# Editing a helical minibinder against a formaldehyde-activating enzyme

The target is a glutathione-dependent formaldehyde-activating enzyme from Alphaproteobacteria. Its binding site spans several strands and the loops beside them, mixing aromatic, acidic and basic side chains. The binder has 64 residues and approaches with two helices joined by a loop.

Target sequence: MLKGSCNCGAVSFTVKDGGQSVSACHCGQCRKQSGHHWASGYSQVENFTIEGEVRWFEASATAKRGFCPTCGCFLFWKAHDEDAMSFSLGVIDGPTGLKLQKHIFVADKGDYYDIADDVPHREH

Starting binder: GETMIEIIKVMMRMQRKRNRIERLEKGPEEDGARDLIFMLRDRLGDLEPRLRRLRRELARELAQ

In silico complex, binder last:
């Protein structure tokens, strides 16, 4: 079980089974929302317990991005009609016990950095 | 048993994702469809090893 919270503490959550697939997304939306590539896990929606108000940005016709309206902390990505939701690894309280398993959307990577690890890439 | 039920659940989740990918590829291009197809394929790939593990577990249970 992982426990996470936003920077100000107004939003918190627990998630079961969230560590089975962890990735860093290099797409433009992830970079804008998080300030760099976005490291995330995901789990089935019923495995989350969320406390506090999450504000949702309708990022496209197919997906929305959840953040804390008080401090701006980026927390969740949810595709509409999907049974799973992604969450930020960076907001997990304490040690996660997790390692990145892949980089995704690498074709959209910012030019200002290199990927220095041996973790597999998915272009898009 | 419980292992068989979980296998069926995983297989159904995989099939729903395949069906959704097919609909998105055949339908009109929508904002965000490319990103969603990618994420569905990525999550499909995560379910394959889980299914293999469950099938090995079932085989062990049936051998006892």
């Amino acid at each position: 079980m992982l426990k996470g919270s936003c920077n100000c503490g107004a939003v918190s959550f627990t998630v079961k089974d969230g560590g089975q697939s962890v990735s860093a997304c290099h797409c433009g939306q992830c970079r804008k929302q998080s300030g760099h590539h976005w490291a995330s896990g995901y789990s089935q929606v019923e495995n989350f317990t969320i406390e506090g108000e999450v504000r949702w940005f309708e990022a496209s016709a197919t997906a929305k991005r959840g953040f804390c309206p008080t401090c701006g902390c980026f927390l969740f990505w949810k595709a509409h009609d999907e049974d799973a939701m992604s969450f930020s690894l960076g907001v997990i309280d304490g040690p996660t016990g997790l390692k990145l398993q892949k980089h995704i959307f690498v074709a959209d990577k910012g030019d200002y950095y290199d990927i220095a690890d041996d973790v597999p890439h998915r272009e898009h | 048993g419980e292992t068989m039920i979980e296998i069926i659940k995983v297989m159904m989740r995989m099939q729903r994702k395949r069906n959704r990918i097919e609909r998105l590829e055949k339908g009109p291009e929508e904002d965000g469809a490319r990103d969603l197809i990618f994420m569905l394929r990525d999550r499909l790939g995560d379910l394959e090893p889980r299914l293999r593990r469950l099938r090995r577990e079932l085989a062990r249970e049936l051998a006892q």

All structures and binding outcomes here are computational estimates, and none has been measured. Each mutant is built on the best design so far, called the parent sequence.

## Helix 1 and the charged contacts

R13W replaces a binder arginine that rests against target Q44. The change is predicted to help binding, and it joins the parent sequence. Tryptophan keeps that contact, perhaps offering the glutamine a broader, stiffer surface, and binder R50 gains a salt bridge to target D17.

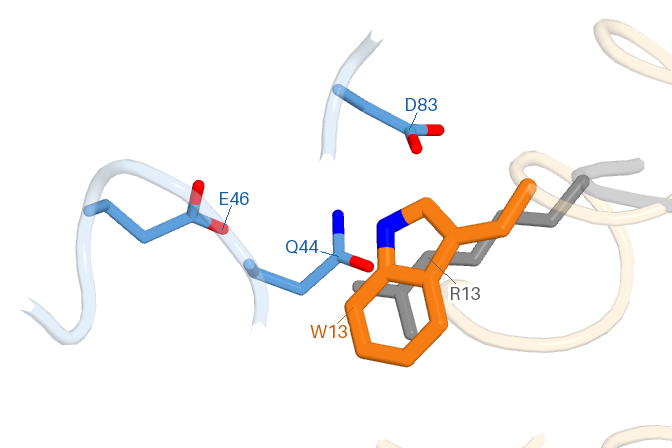
R13W beside target Q44, E46 and D83, with the old side chain gray, the new one orange and target residues blue. The close-ups each come from a single predicted structure, whose polar contacts are dashed; some don't hold up in repeat predictions, and the text doesn't count them.

K17L+R20L+R43N+R50A changes four basic residues. Binder K17 and R20 pair with target E82, K17 also with D83; binder R43 meets target Y42 and S86, and R50 pairs with target D17. The predicted interface becomes far weaker, and the model cannot place the binder reliably. Losing so many partners for the target's acids probably matters, though no single edit can be blamed.

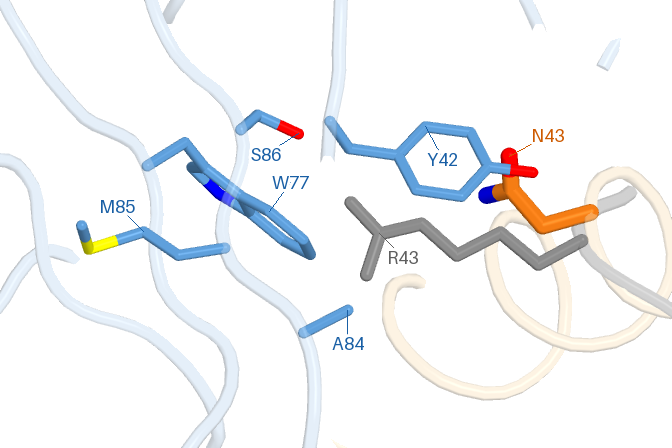
R43N, laid onto the earlier pose, near target Y42, W77 and S86.

## Helix 2 beside target F105

In A33T+D35V+F38R+R50T, binder A33 grazes target T62, D35 touches F105, and F38 lies against I104, F105, R122 and H124. Binder R50 holds the bridge to target D17. This mutant is dropped, with worse predicted binding. R38 reaches the same patch but brings positive charge close to target R122, and T50 loses the bridge. Either could be costly.

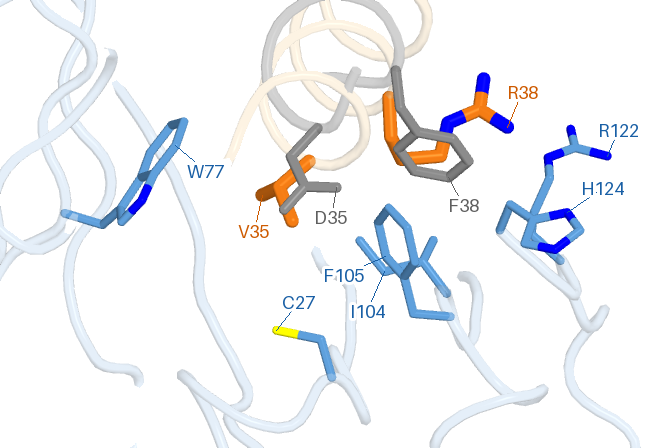
F38R and D35V near target I104, F105, R122 and H124.

G32Y+F38S changes that phenylalanine and a loop glycine whose backbone hydrogen-bonds to target T62. Next to the parent sequence, it is expected to bind worse. Y32 leans on T62 without the hydrogen bond. S38 bonds to target R122 and the H124 backbone but leaves I104 and F105, suggesting that polar bonds replace a ring poorly here.

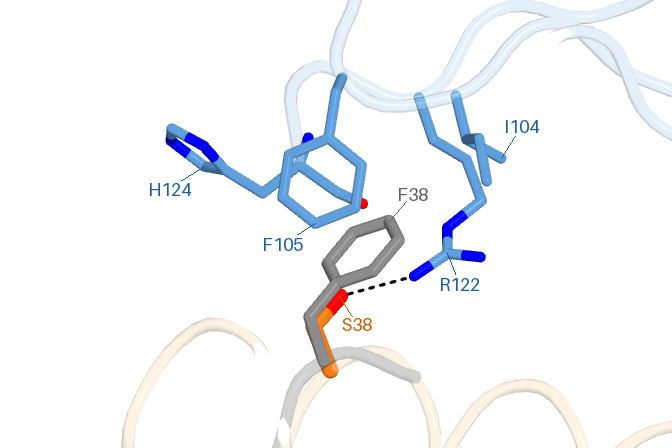
F38S near target I104, F105, R122 and H124.

F38N+L40Q alters the same ring along with binder L40, which lies against target E82. Per the model, binding falls sharply. Both new residues form hydrogen bonds, N38 with target R122 and H124, and Q40 with E82. However, the ring's packing disappears, as do two helix 1 salt bridges, which likely outweighs those gains.

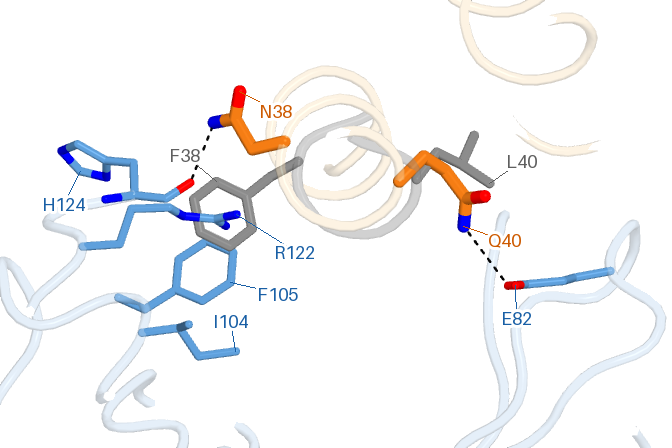
F38N and L40Q with target E82, I104, F105, R122 and H124.

F38Y+G45E pairs another edit of the ring with one at binder G45, which has no steady target contact. The change is predicted to help binding, and both edits carry forward. Y38 stays against target F105 and H124, while E45 forms a salt bridge with R122. Keeping a ring while adding a complementary charge plausibly explains the gain, though the two edits are not tested apart.

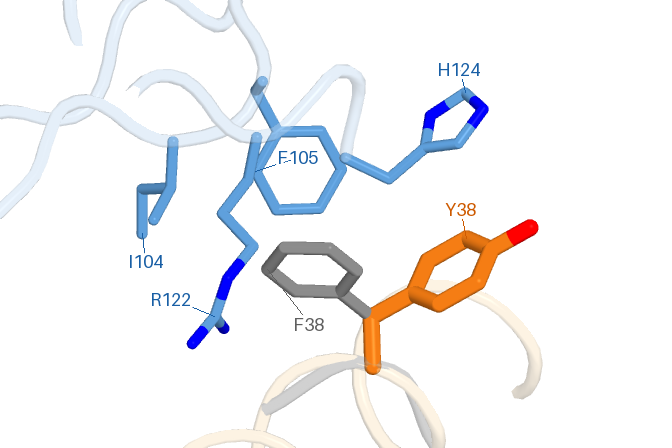
F38Y near target I104, F105, R122 and H124.

## The connecting loop

D31Y replaces a binder aspartate that touches target S60 and hydrogen-bonds to the A61 backbone. The modelled interface becomes weaker. Tyrosine keeps S60 and bonds to target Q29, but the A61 bond is lost, along with binder D35's contact with target F105. The loop may sit better with a compact residue here.

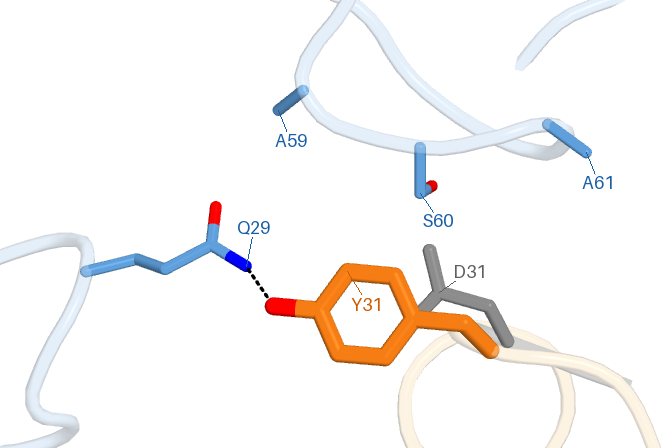
D31Y near target Q29, S60 and A61.

G27E edits a binder glycine with no lasting target contact. The mutant is set aside, as it is predicted to bind worse. Glutamate finds no partner either, and the contacts offer no clear explanation.

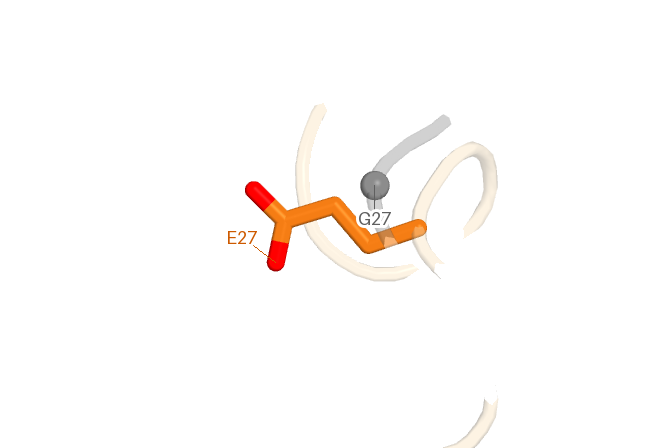
G27E, with no target residue close enough to draw.

## The middle of the interface

In E6M+M39E+D42R+D46E, binder E6 is away from the target, and M39 touches target W77 and E82. Binder D42 and D46 both pair with target K102; D42 also bridges to R122, and D46 bonds to S21 and Y42. Compared with the parent sequence, predicted binding is worse. The binder adopts a different pose, with E39 taking over target K102 and R42 moving to target W38 and W77. Reversing the charge that faced two basic residues may have dislodged it.

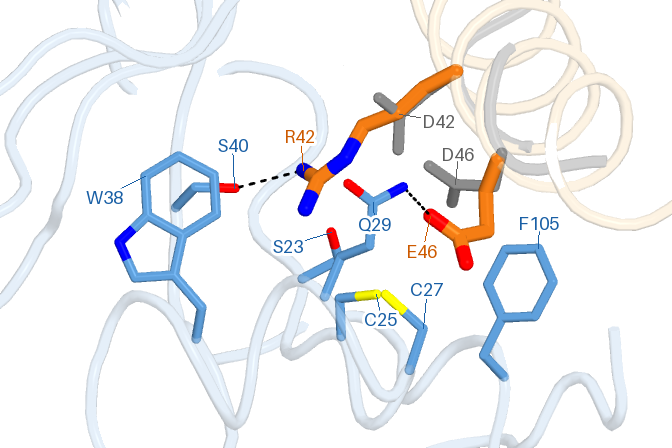
D42R and D46E, with the old binder laid onto the new pose, near target C27, Q29, W38, S40 and F105.

K17R+L47Y changes the binder lysine that bridges to target E82 and D83, plus a leucine with no steady target contact. Computed binding drops steeply. R17 keeps both bridges and Y47 finds no partner, yet the pose shifts and binder W13 leaves target Q44. The bulky tyrosine may disturb how the helices sit together.

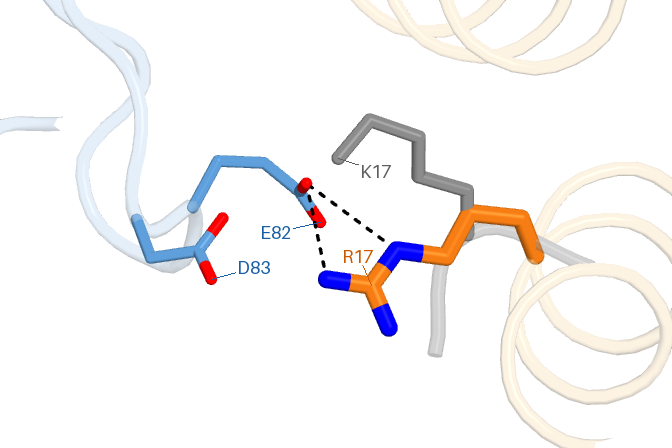
K17R beside target E82 and D83.

## The edges and the acidic loop

E30V+E48Q edits binder E30, which brushes target A61, and E48, which makes no steady contact. The change is predicted to be about neutral and is not kept. V30 only skims target T62 and Q48 stays free, so little seems to be at stake.

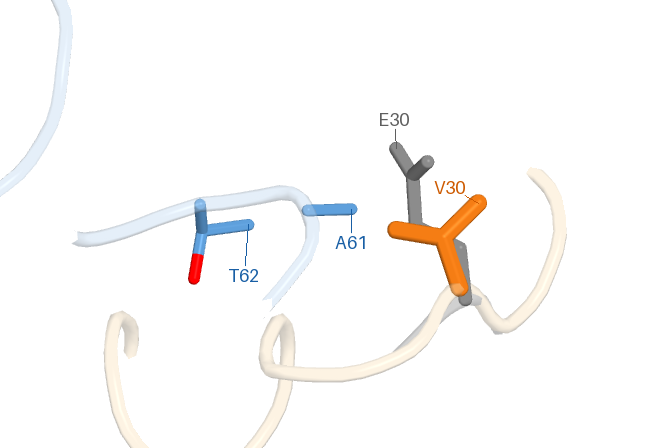
E30V near target A61 and T62.

K17R+R20M+M39I+R41Q revisits binder K17 and its bridges to target E82 and D83. Binder R20 bonds to the target's H80 backbone and E82, M39 touches W77 and E82, and R41 has no steady partner. The predicted interface becomes stronger, and all four edits enter the parent sequence.

R17 keeps both bridges, M20 lies along target D81 and E82, I39 touches W77 and F105, and Q41 just reaches R122. Closer packing may be the benefit, although no edit can claim it alone. R17's presence here also points toward L47Y as the earlier problem.

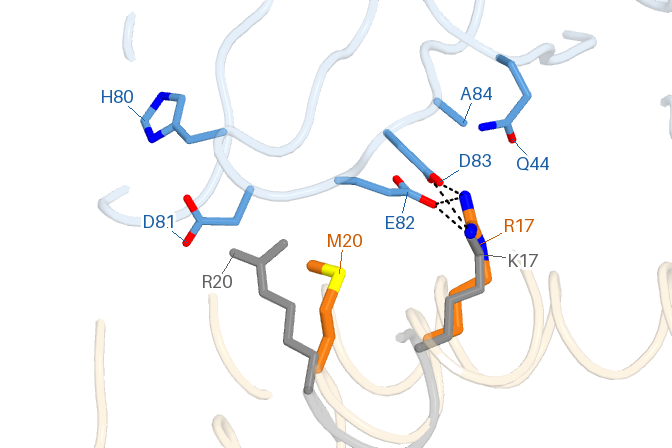
K17R and R20M near target H80, D81, E82 and D83.

E22A+E25Q+R34Q+E48Q removes four binder charges, none in steady contact with the target. The prediction is no real gain or loss, so the parent sequence stands. The replacements also stay clear of the target, which probably explains the indifference.

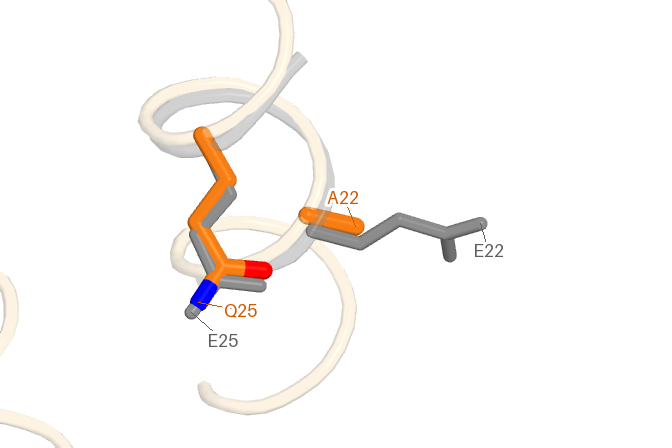
E22A and E25Q, with no target residue close enough to draw.

## Across both helices and the loop

In W13Y+E30F+Y38T+R43F, binder W13 touches target Q44, E30 touches A61, and Y38 meets F105 and H124. Binder R43 lies against target Y42 and bonds to E82 and S86. Next to the parent sequence, this mutant is predicted to bind far worse, and no dependable pose emerges. Losing the ring at 38 and the arginine's polar bonds are both plausible causes.

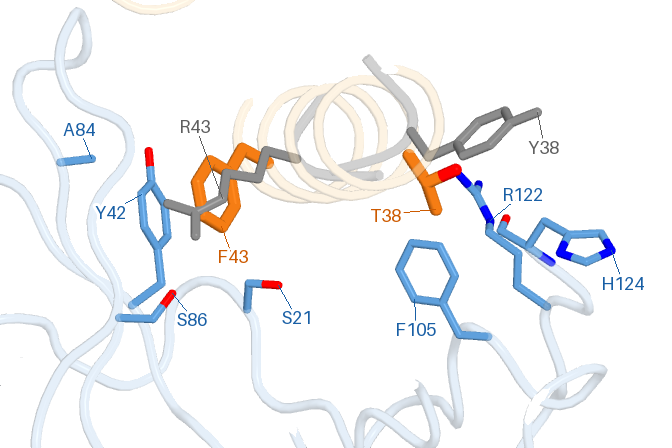
R43F and Y38T near target Y42, S86, F105 and H124.

G27E now comes up on the newer parent sequence, where the glycine still has no steady contact. Modelled binding moves neither up nor down appreciably, and the edit is left out. E27 again finds no partner, so its earlier penalty may depend on the surrounding sequence.

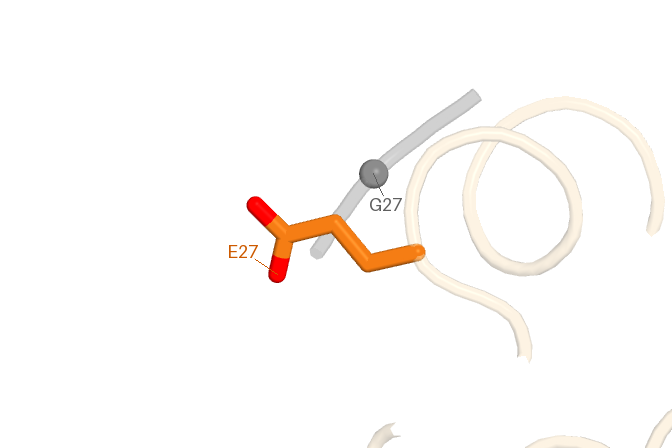
G27E on the newer parent sequence, with no target residue close enough to draw.

E22A, by itself, replaces a helix 1 glutamate that stays off the target. The change is predicted to be roughly neutral and is not adopted. Alanine makes no contact either, consistent with a position outside the interface.

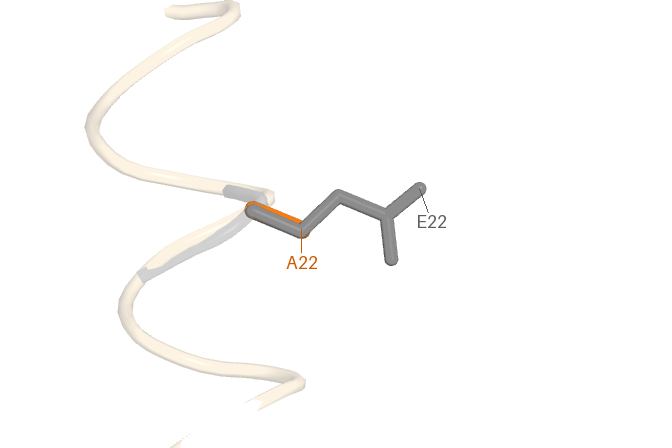
E22A, with no target residue close enough to draw.

## What this target wants

The best design carries R13W+K17R+R20M+F38Y+M39I+R41Q+G45E. It is predicted to bind far better than the start, with a confidently modelled interface.

Final binder: GETMIEIIKVMMWMQRRRNMIERLEKGPEEDGARDLIYILQDRLEDLEPRLRRLRRELARELAQ

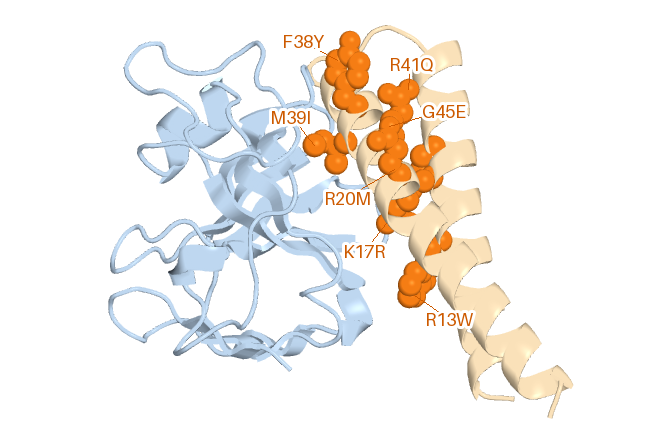
The final complex, with the target pale blue, the binder pale orange and side chains that differ from the start as orange spheres.

The predictions favor matching charge region by region. Basic binder residues at 16, 17 and 43 face target E82 and D83, while R50 meets target D17. Acidic binder residues at 42, 45 and 46 answer target K102 and R122.

For packing, they favor an aromatic ring at binder position 38 against target F105 and H124, a hydrophobic residue at 39 against W77, and tryptophan at 13 against Q44. Methionine at 20 fits along the target's acidic loop. Compact D31 and G32 in the binder hold the backbone bonds to target A61 and T62.

The predictions discourage small polar or positive residues at 38, charge reversal at 42, stripping several basic residues together, and tyrosine at 31, 32 or 47. Most of these warnings come from combined edits, so individual blame is uncertain. Removing charges at binder positions 22, 25, 34 and 48 makes little predicted difference.